# Shaping a nanobody to a patch of FeoA

The surface our nanobody covers on the iron transporter FeoA is a largely hydrophobic patch. Leucines and a methionine line a helix, a phenylalanine and a loop proline lie alongside, and glutamates sit at the edges.

Here is the target: MKKLSQLQIGKTGIIKEFTDLEMSLKLMEMGCLPGEEIKVERVAPLGDPIAVNVSGYMLSLRKQEASTIILQ

And here is the starting binder: QVQLVESGGGLVQAGGSLRLSCAASGSIRIVLLMGWYRQAPGKQRELVAAITSGGRIHYGDFVKGRFTISRGNAKNTVYLQMNSLSVEDTAVYYCAAVILLLDGSIKAYWGQGTQVTVSS

Computed backbone of the complex, before any changes:
């Protein structure tokens, strides 16, 4: 089970599913949809938040939010 | 546990319209998202349209206002109205859903796909 929070800078994954109900609703409304590619572009100095690219859109996610996304 | 039933595909001339439908049934507590993805031969699967339980709608960039996703009156049903179709829209269209199951797990489901062919 590979979490987005474990993905290294510059790496891409494909969103598979989610582990948390309330977070999944928020994430999907932000555009983190199953089947979409997601790339970690930047990580703040303290490791939180992270900047990700979802199909051309840049989003800022907290590490806690990223940890609820399961990659393929 | 969950079945997605798709319909509405087929052959249509360029400039024409089609309406796809998808209904989810089974061990469903909440449908968190429903929508469509498509895959043309030799291409990656891409988002067409999706609607969340909160009503937020996402479209793929290529849609450019030509397609509209909506919820149906029937429970757990969505429609995709596709207008101004071109040959580039030829693909297999897959219904997709993110579902909170009765057992509390959250899983993504994919339909078997329906062929849309646009002839010039």
């Amino acid at each position: 089970m590979k979490k987005l929070s474990q993905l290294q800078i510059g790496k891409t994954g494909i969103i598979k599913e989610f582990t948390d109900l309330e977070m999944s609703l928020k994430l999907m409304e932000m555009g983190c949809l199953p089947g979409e590619e997601i790339k970690v572009e930047r990580v703040a100095p303290l490791g939180d938040p992270i900047a990700v690219n979802v199909s051309g859109y840049m989003l800022s996610l907290r590490k806690q939010e990223a940890s609820t996304i399961i990659l393929q | 546990q969950v079945q997605l039933v798709e319909s509405g595909g087929g052959l249509v001339q360029a400039g024409g319209s089609l309406r796809l439908s998808c209904a989810a049934s089974g061990s469903i507590r909440i449908v968190l998202l429903m929508g469509w993805y498509r895959q043309a031969p030799g291409k990656q699967r891409e988002l067409v349209a999706a609607i969340t339980s909160g009503g937020r709608i996402h479209y793929g960039d290529f849609v450019k206002g030509r397609f509209t996703i909506s919820r149906g009156n029937a429970k757990n049903t969505v429609y995709l109205q596709m207008n101004s179709l071109s040959v580039e829209d030829t693909a297999v269209y897959y219904c997709a859903a993110v579902i909170l199951l009765l057992d509390g797990s959250i899983k993504a489901y994919w339909g078997q796909g329906t062929q849309v062919t646009v002839s010039s």

Nobody has made or tested these binders, so every structure and binding effect is a prediction. Residues are numbered sequentially along each chain, not by an antibody scheme.

Each round mutates the template, our best design so far, which changes only when a variant beats it. Mutated residues always belong to the binder, and the partners they touch belong to the target.

## Round 1: H58K/V98F/I106Y

In CDR2, His58 hydrogen-bonds to the backbone of target Met28 and Glu29. In CDR3, Val98 rests against Phe18, Met28 and Pro34, and Ile106 against Phe18, Asp20 and Leu21.

The H58K/V98F/I106Y variant is predicted to engage the target far less strongly than the template does. No reliable pose emerges. Lost hydrogen bonds or crowding by the new rings could be responsible.

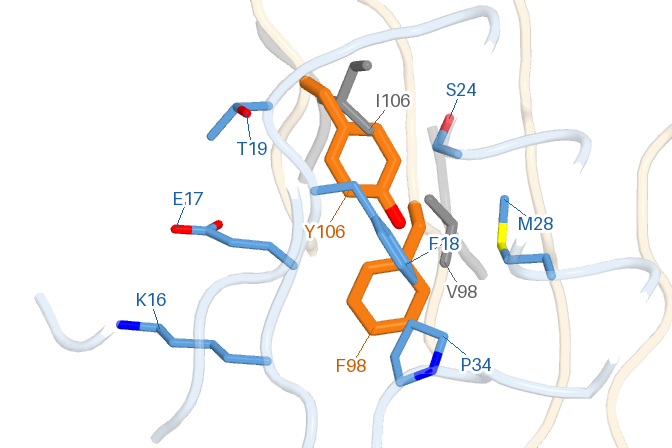
I106Y and V98F near target Phe18, Met28 and Pro34, with old side chains gray, new ones orange and target residues blue. Dashes in these pictures mark polar contacts in a single prediction; the text follows the consensus of the predictions, so the two can differ.

## Round 2: V98F/A108H

Val98 sits on the hydrophobic patch, while Ala108, also in CDR3, only grazes Lys16, Glu17 and Pro34.

If V98F/A108H is made, predicted binding is far poorer. The binder finds no settled position, and the recurrence of Phe98 suggests limited room there.

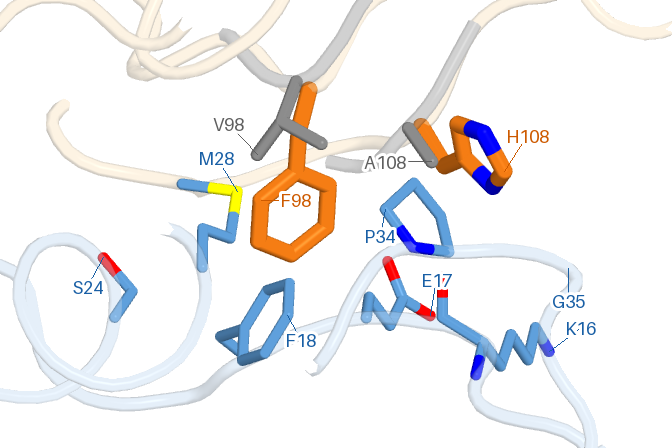
V98F and A108H on the template's pose, near target Glu17, Phe18 and Pro34.

## Round 3: L33F/I106Y/A108R

The binder's Leu33, in CDR1, touches Met28 and Pro34. It grows along with Ile106, beside Leu21, and the lightly engaged Ala108.

Relative to the template, L33F/I106Y/A108R greatly weakens the modelled association. Added bulk may spoil the fit, but we have no trustworthy structure to inspect.

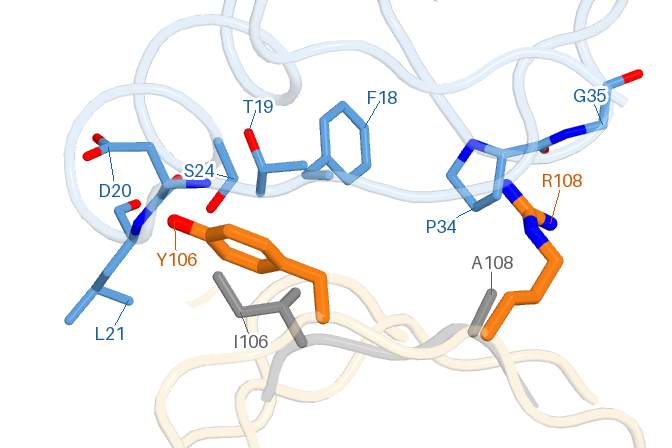
I106Y and A108R on the template's pose, near target Phe18, Leu21 and Pro34.

## Round 4: T52L/H58F/K107H

Thr52, in CDR2, lies against Met28 and Glu29, whose backbone His58 holds. Lys107, in CDR3, brushes Glu17.

T52L/H58F/K107H on the binder sends predicted binding down. Leu52 and His107 keep the same partners, and Phe58 reaches Gly31 but cannot make histidine's hydrogen bonds. That loss may outweigh a new backbone bond from binder Ala108 to Glu17.

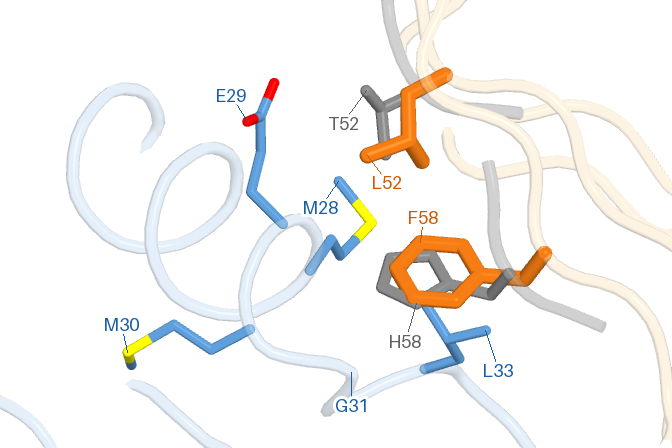
H58F and T52L beside target Met28, Glu29 and Gly31.

## Round 5: T52I/G54S

Thr52 contacts Met28 and Glu29, and its CDR2 neighbour Gly54 hardly reaches Glu29.

With T52I/G54S, the binder is predicted to hold the target more tightly. Ile52 keeps both contacts, and Ser54 hydrogen-bonds to Glu29. Isoleucine preserves threonine's branching while adding hydrophobic surface, and a hydroxyl suits a carboxylate, so either could help. Both enter the template.

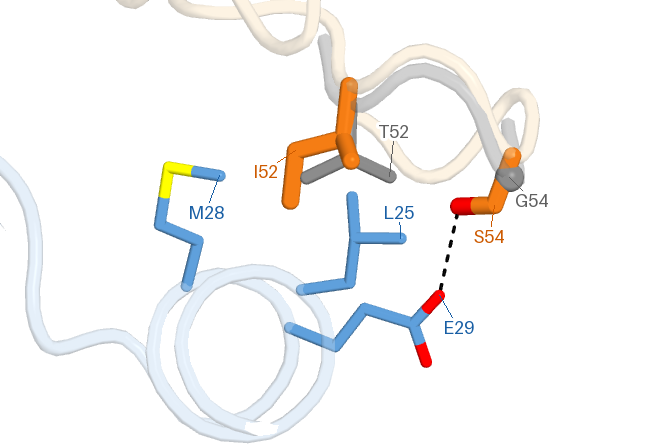
T52I and G54S beside target Leu25, Met28 and Glu29.

## Round 6: V98M/A108K

We return to Val98, against Phe18, Met28 and Pro34, and Ala108, at the fringe near Lys16.

The V98M/A108K variant is expected to engage far less strongly than the template. Its placement is uncertain. Even flexible methionine may be too large, or lysine may sit badly near the target's own lysine.

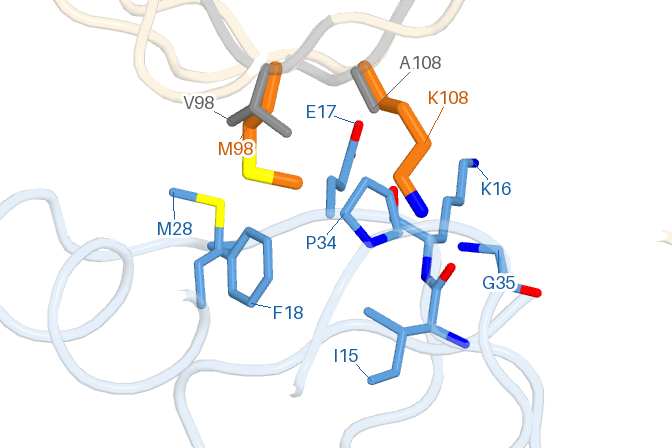
V98M and A108K on the template's pose, near target Lys16, Phe18 and Met28.

## Round 7: I52W/I106L

Ile52 covers Met28 and Glu29, while Ile106 now touches Asp20 and Leu21.

If we make I52W/I106L, computed binding is much poorer, with no dependable pose. Tryptophan is the more drastic change and so the likelier cause, though this pair cannot establish that.

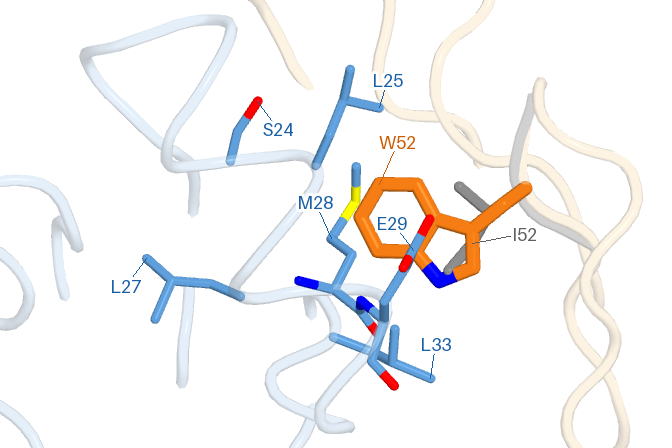
I52W on the template's pose, near target Leu25, Met28 and Glu29.

## Round 8: I52H/S54F/R56W

These CDR2 residues all meet Glu29: Ile52 and Arg56 lean on it, and Ser54 hydrogen-bonds to it.

Relative to the template, I52H/S54F/R56W sharply weakens the predicted association. The complex is poorly defined. Plausibly, the rings crowd the glutamate while depriving it of a hydroxyl partner.

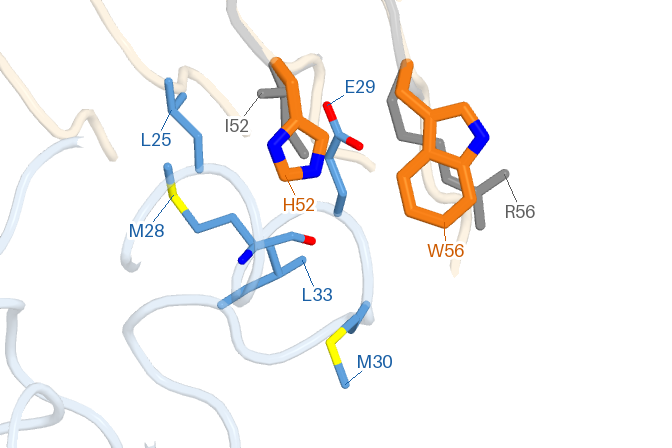
I52H and R56W on the template's pose, near target Met28 and Glu29.

## Round 9: L33F/K107L

In this template, binder Leu33 touches Met28, and Lys107 forms a salt bridge with Glu17.

L33F/K107L takes predicted binding far down. Phe33 adds contacts with target Leu33 and Pro34, but Leu107 gives up the salt bridge. The missing charge or an awkward ring may cost more than the extra contact returns.

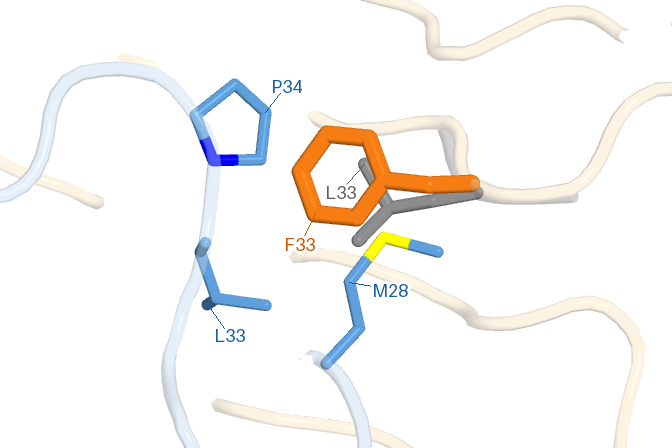
L33F beside target Met28, Leu33 and Pro34.

## Round 10: I52L/S54F/R56K

Again we change Ile52, Ser54 and Arg56, the group around Glu29.

With I52L/S54F/R56K, the modelled binder holds less tightly. Leu52 and Lys56 retain their contacts, while Phe54 trades the hydrogen bond for contact with Leu25, and binder Leu100 loses Leu21. The polar bond may be worth more than the ring.

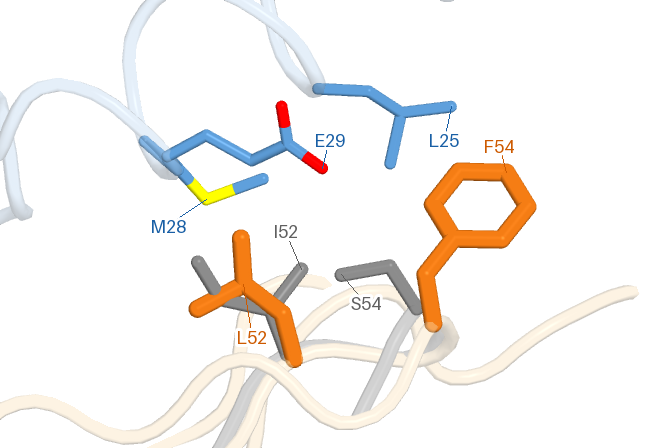
I52L and S54F beside target Leu25, Met28 and Glu29.

## Round 11: L32E/I106L/A108V

Leu32, in CDR1, lies on Leu21 and Leu25. Ile106 meets Asp20 and Leu21, and Ala108 skims Lys16, Glu17 and Pro34.

The L32E/I106L/A108V variant is predicted to engage more strongly than the template, and replaces it. Glu32 keeps both leucine contacts, adds Met28 and hydrogen-bonds to Ser24. Notice that a glutamate can pack with its stem and bond with its tip. Leu106 meets Phe18 and Leu21, and Val108 settles against Glu17 and Pro34. Any of these could contribute, and Leu106's presence here points to tryptophan as the problem in round 7.

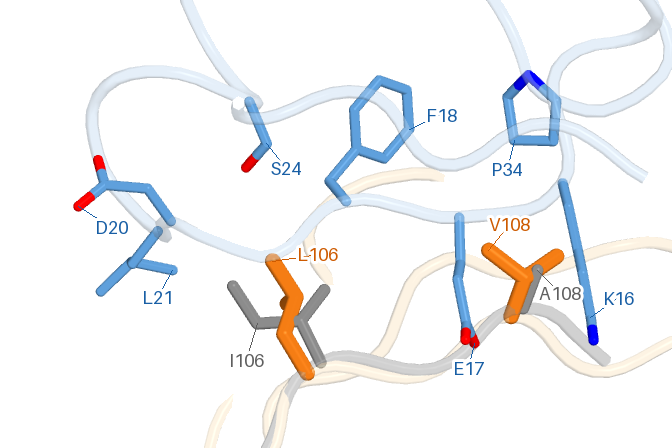
I106L and A108V beside target Glu17, Phe18, Leu21 and Pro34.

## Round 12: H58F/V108T

His58 still bonds to the backbone of Met28 and Glu29, and Val108 touches Glu17 and Pro34.

If H58F/V108T is made, binding is expected to be poorer. Thr108 gains hydrogen bonds with Lys16 and Glu17, while Phe58 merely rests against Glu29, Gly31 and target Leu33. As in round 4, histidine's bonds seem hard to replace.

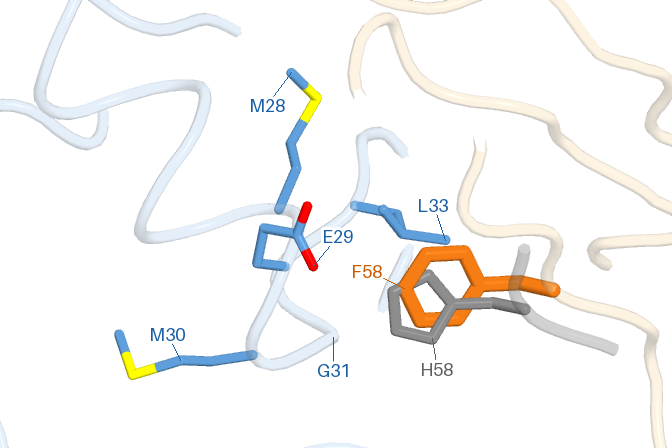
H58F beside target Met28, Glu29, Gly31 and Leu33.

## Round 13: E32M/S53Y

Glu32 spans Leu21, Leu25 and Met28 and bonds to Ser24. Ser53, in CDR2, scarcely meets Leu25.

Relative to the template, E32M/S53Y leaves the predicted association about the same, and neither mutation is kept. Met32 retains only the leucines, and Tyr53 finds no lasting partner. The Ser24 bond therefore looks dispensable.

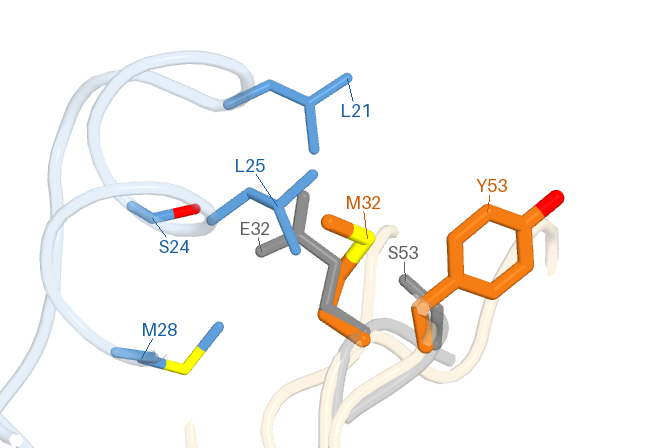
E32M and S53Y near target Leu21, Ser24 and Leu25.

## Round 14: E32W/K107H

Glu32 lies along the target helix, while Lys107 now makes only glancing contact with Glu17.

E32W/K107H on the binder drives computed binding far down. Trp32 keeps Leu21, Leu25 and Met28 without the Ser24 bond, and His107 stays marginal. Methionine also lacks that bond, so the contacts do not explain so large a drop.

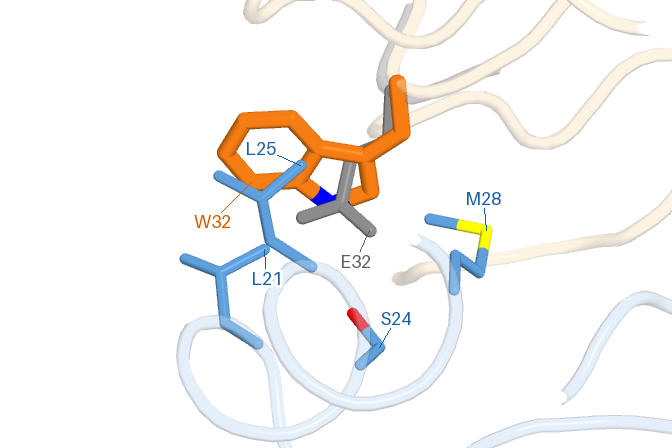
E32W beside target Leu21, Ser24, Leu25 and Met28.

## Round 15: L33W/H58L

Binder Leu33 rests on Met28, and His58 bonds to the backbone there and at Glu29.

With L33W/H58L, the binder is predicted to hold far less tightly, and no clear arrangement appears. Leucine cannot supply those hydrogen bonds, and tryptophan may overfill the space beside Met28.

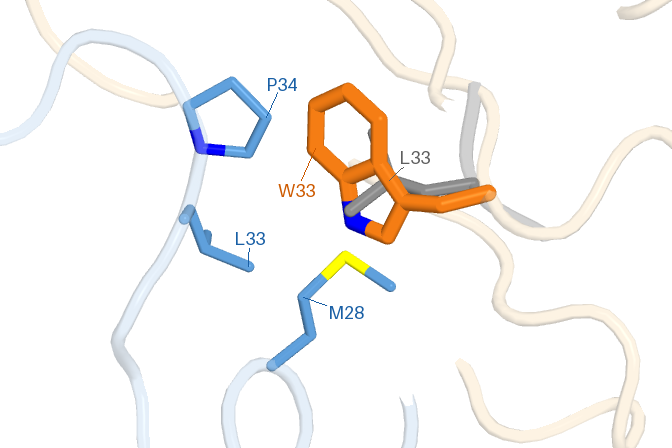
L33W on the template's pose, near target Met28, Leu33 and Pro34.

## Round 16: L33V/S54M/L106F

Binder Leu33 touches Met28, Ser54 bonds to Glu29, and Leu106 covers Phe18 and Leu21.

The L33V/S54M/L106F variant is computed to engage far less strongly than the template. Without a credible pose, we can only suspect the shorter reach at 33, the lost hydroxyl or the ring at 106.

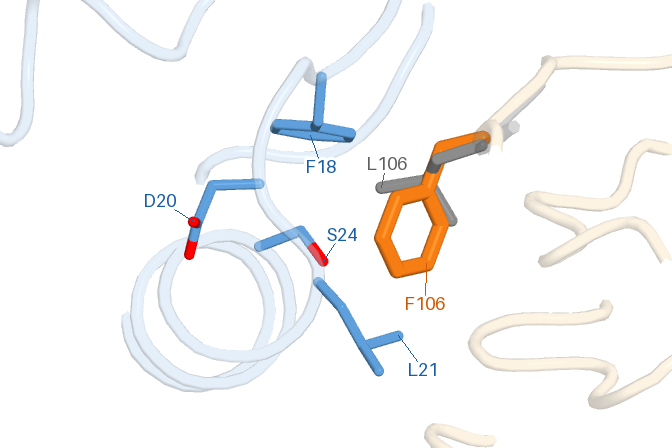
L106F on the template's pose, near target Phe18 and Leu21.

## Round 17: R56Y/V108T

Arg56 lies against Glu29, and Val108 against Glu17 and Pro34.

If R56Y/V108T is made, predicted binding is better, and both mutations are kept. Tyr56 maintains the Glu29 contact, while Thr108 touches Pro34 and hydrogen-bonds to the backbone of Lys16. Threonine offers valine's shape with a hydroxyl, which may suit this strand, although tyrosine could also explain the gain. That makes H58F the likelier liability in round 12.

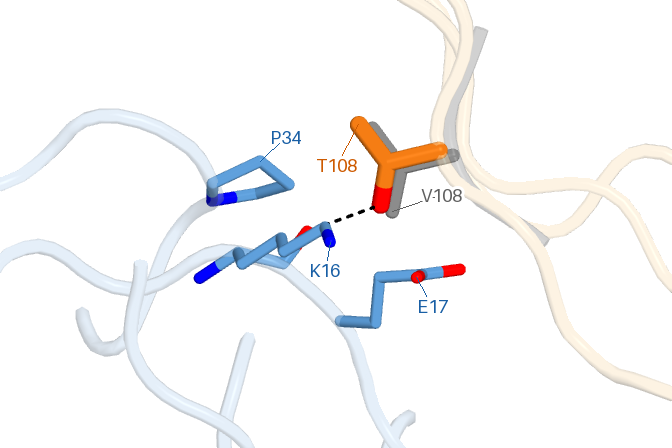
V108T beside target Lys16, Glu17 and Pro34.

## L32E/T52I/G54S/R56Y/I106L/A108T together

The best design overall comes from round 17 and is predicted to bind far better than the start.

Its sequence is: QVQLVESGGGLVQAGGSLRLSCAASGSIRIVELMGWYRQAPGKQRELVAAIISSGYIHYGDFVKGRFTISRGNAKNTVYLQMNSLSVEDTAVYYCAAVILLLDGSLKTYWGQGTQVTVSS

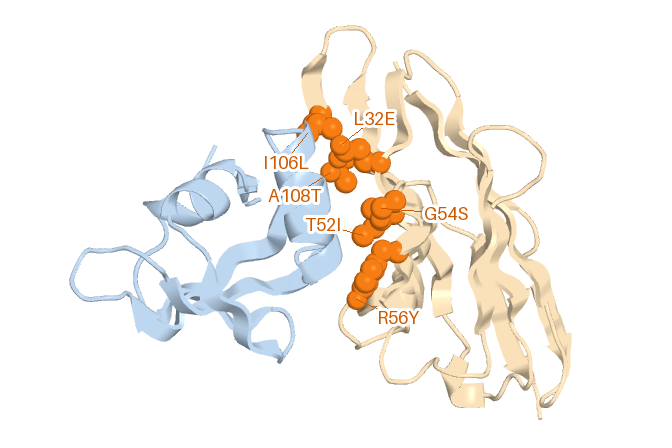
The whole complex, with the target pale blue, the binder pale orange and side chains that differ from the start as orange spheres.

So what does FeoA want? At the hydrophobic centre, the predictions favor modest aliphatic side chains: binder Leu33 on Met28, Val98 against Phe18, Met28 and Pro34, and Leu100 and Leu106 on Leu21. The binder's framework residues Tyr37 and Trp110 flank target Pro34.

Around that centre, they favor well-placed polar groups. Binder His58 holds the backbone at the helix end, and Ser54 bonds to target Glu29, with Ile52 and Tyr56 packed alongside. Binder position 108 suits a small branched residue such as threonine, and position 32 a flexible one such as glutamate or methionine.

The predictions disfavor replacing binder Leu33, His58 or Lys107, enlarging Val98, putting aromatic rings at 32, 52, 54 or 106, and placing large basic residues at 108. Since the mutations all come in combinations, these are inferences, but they point toward a compact hydrophobic centre with hydrogen bonds around its rim.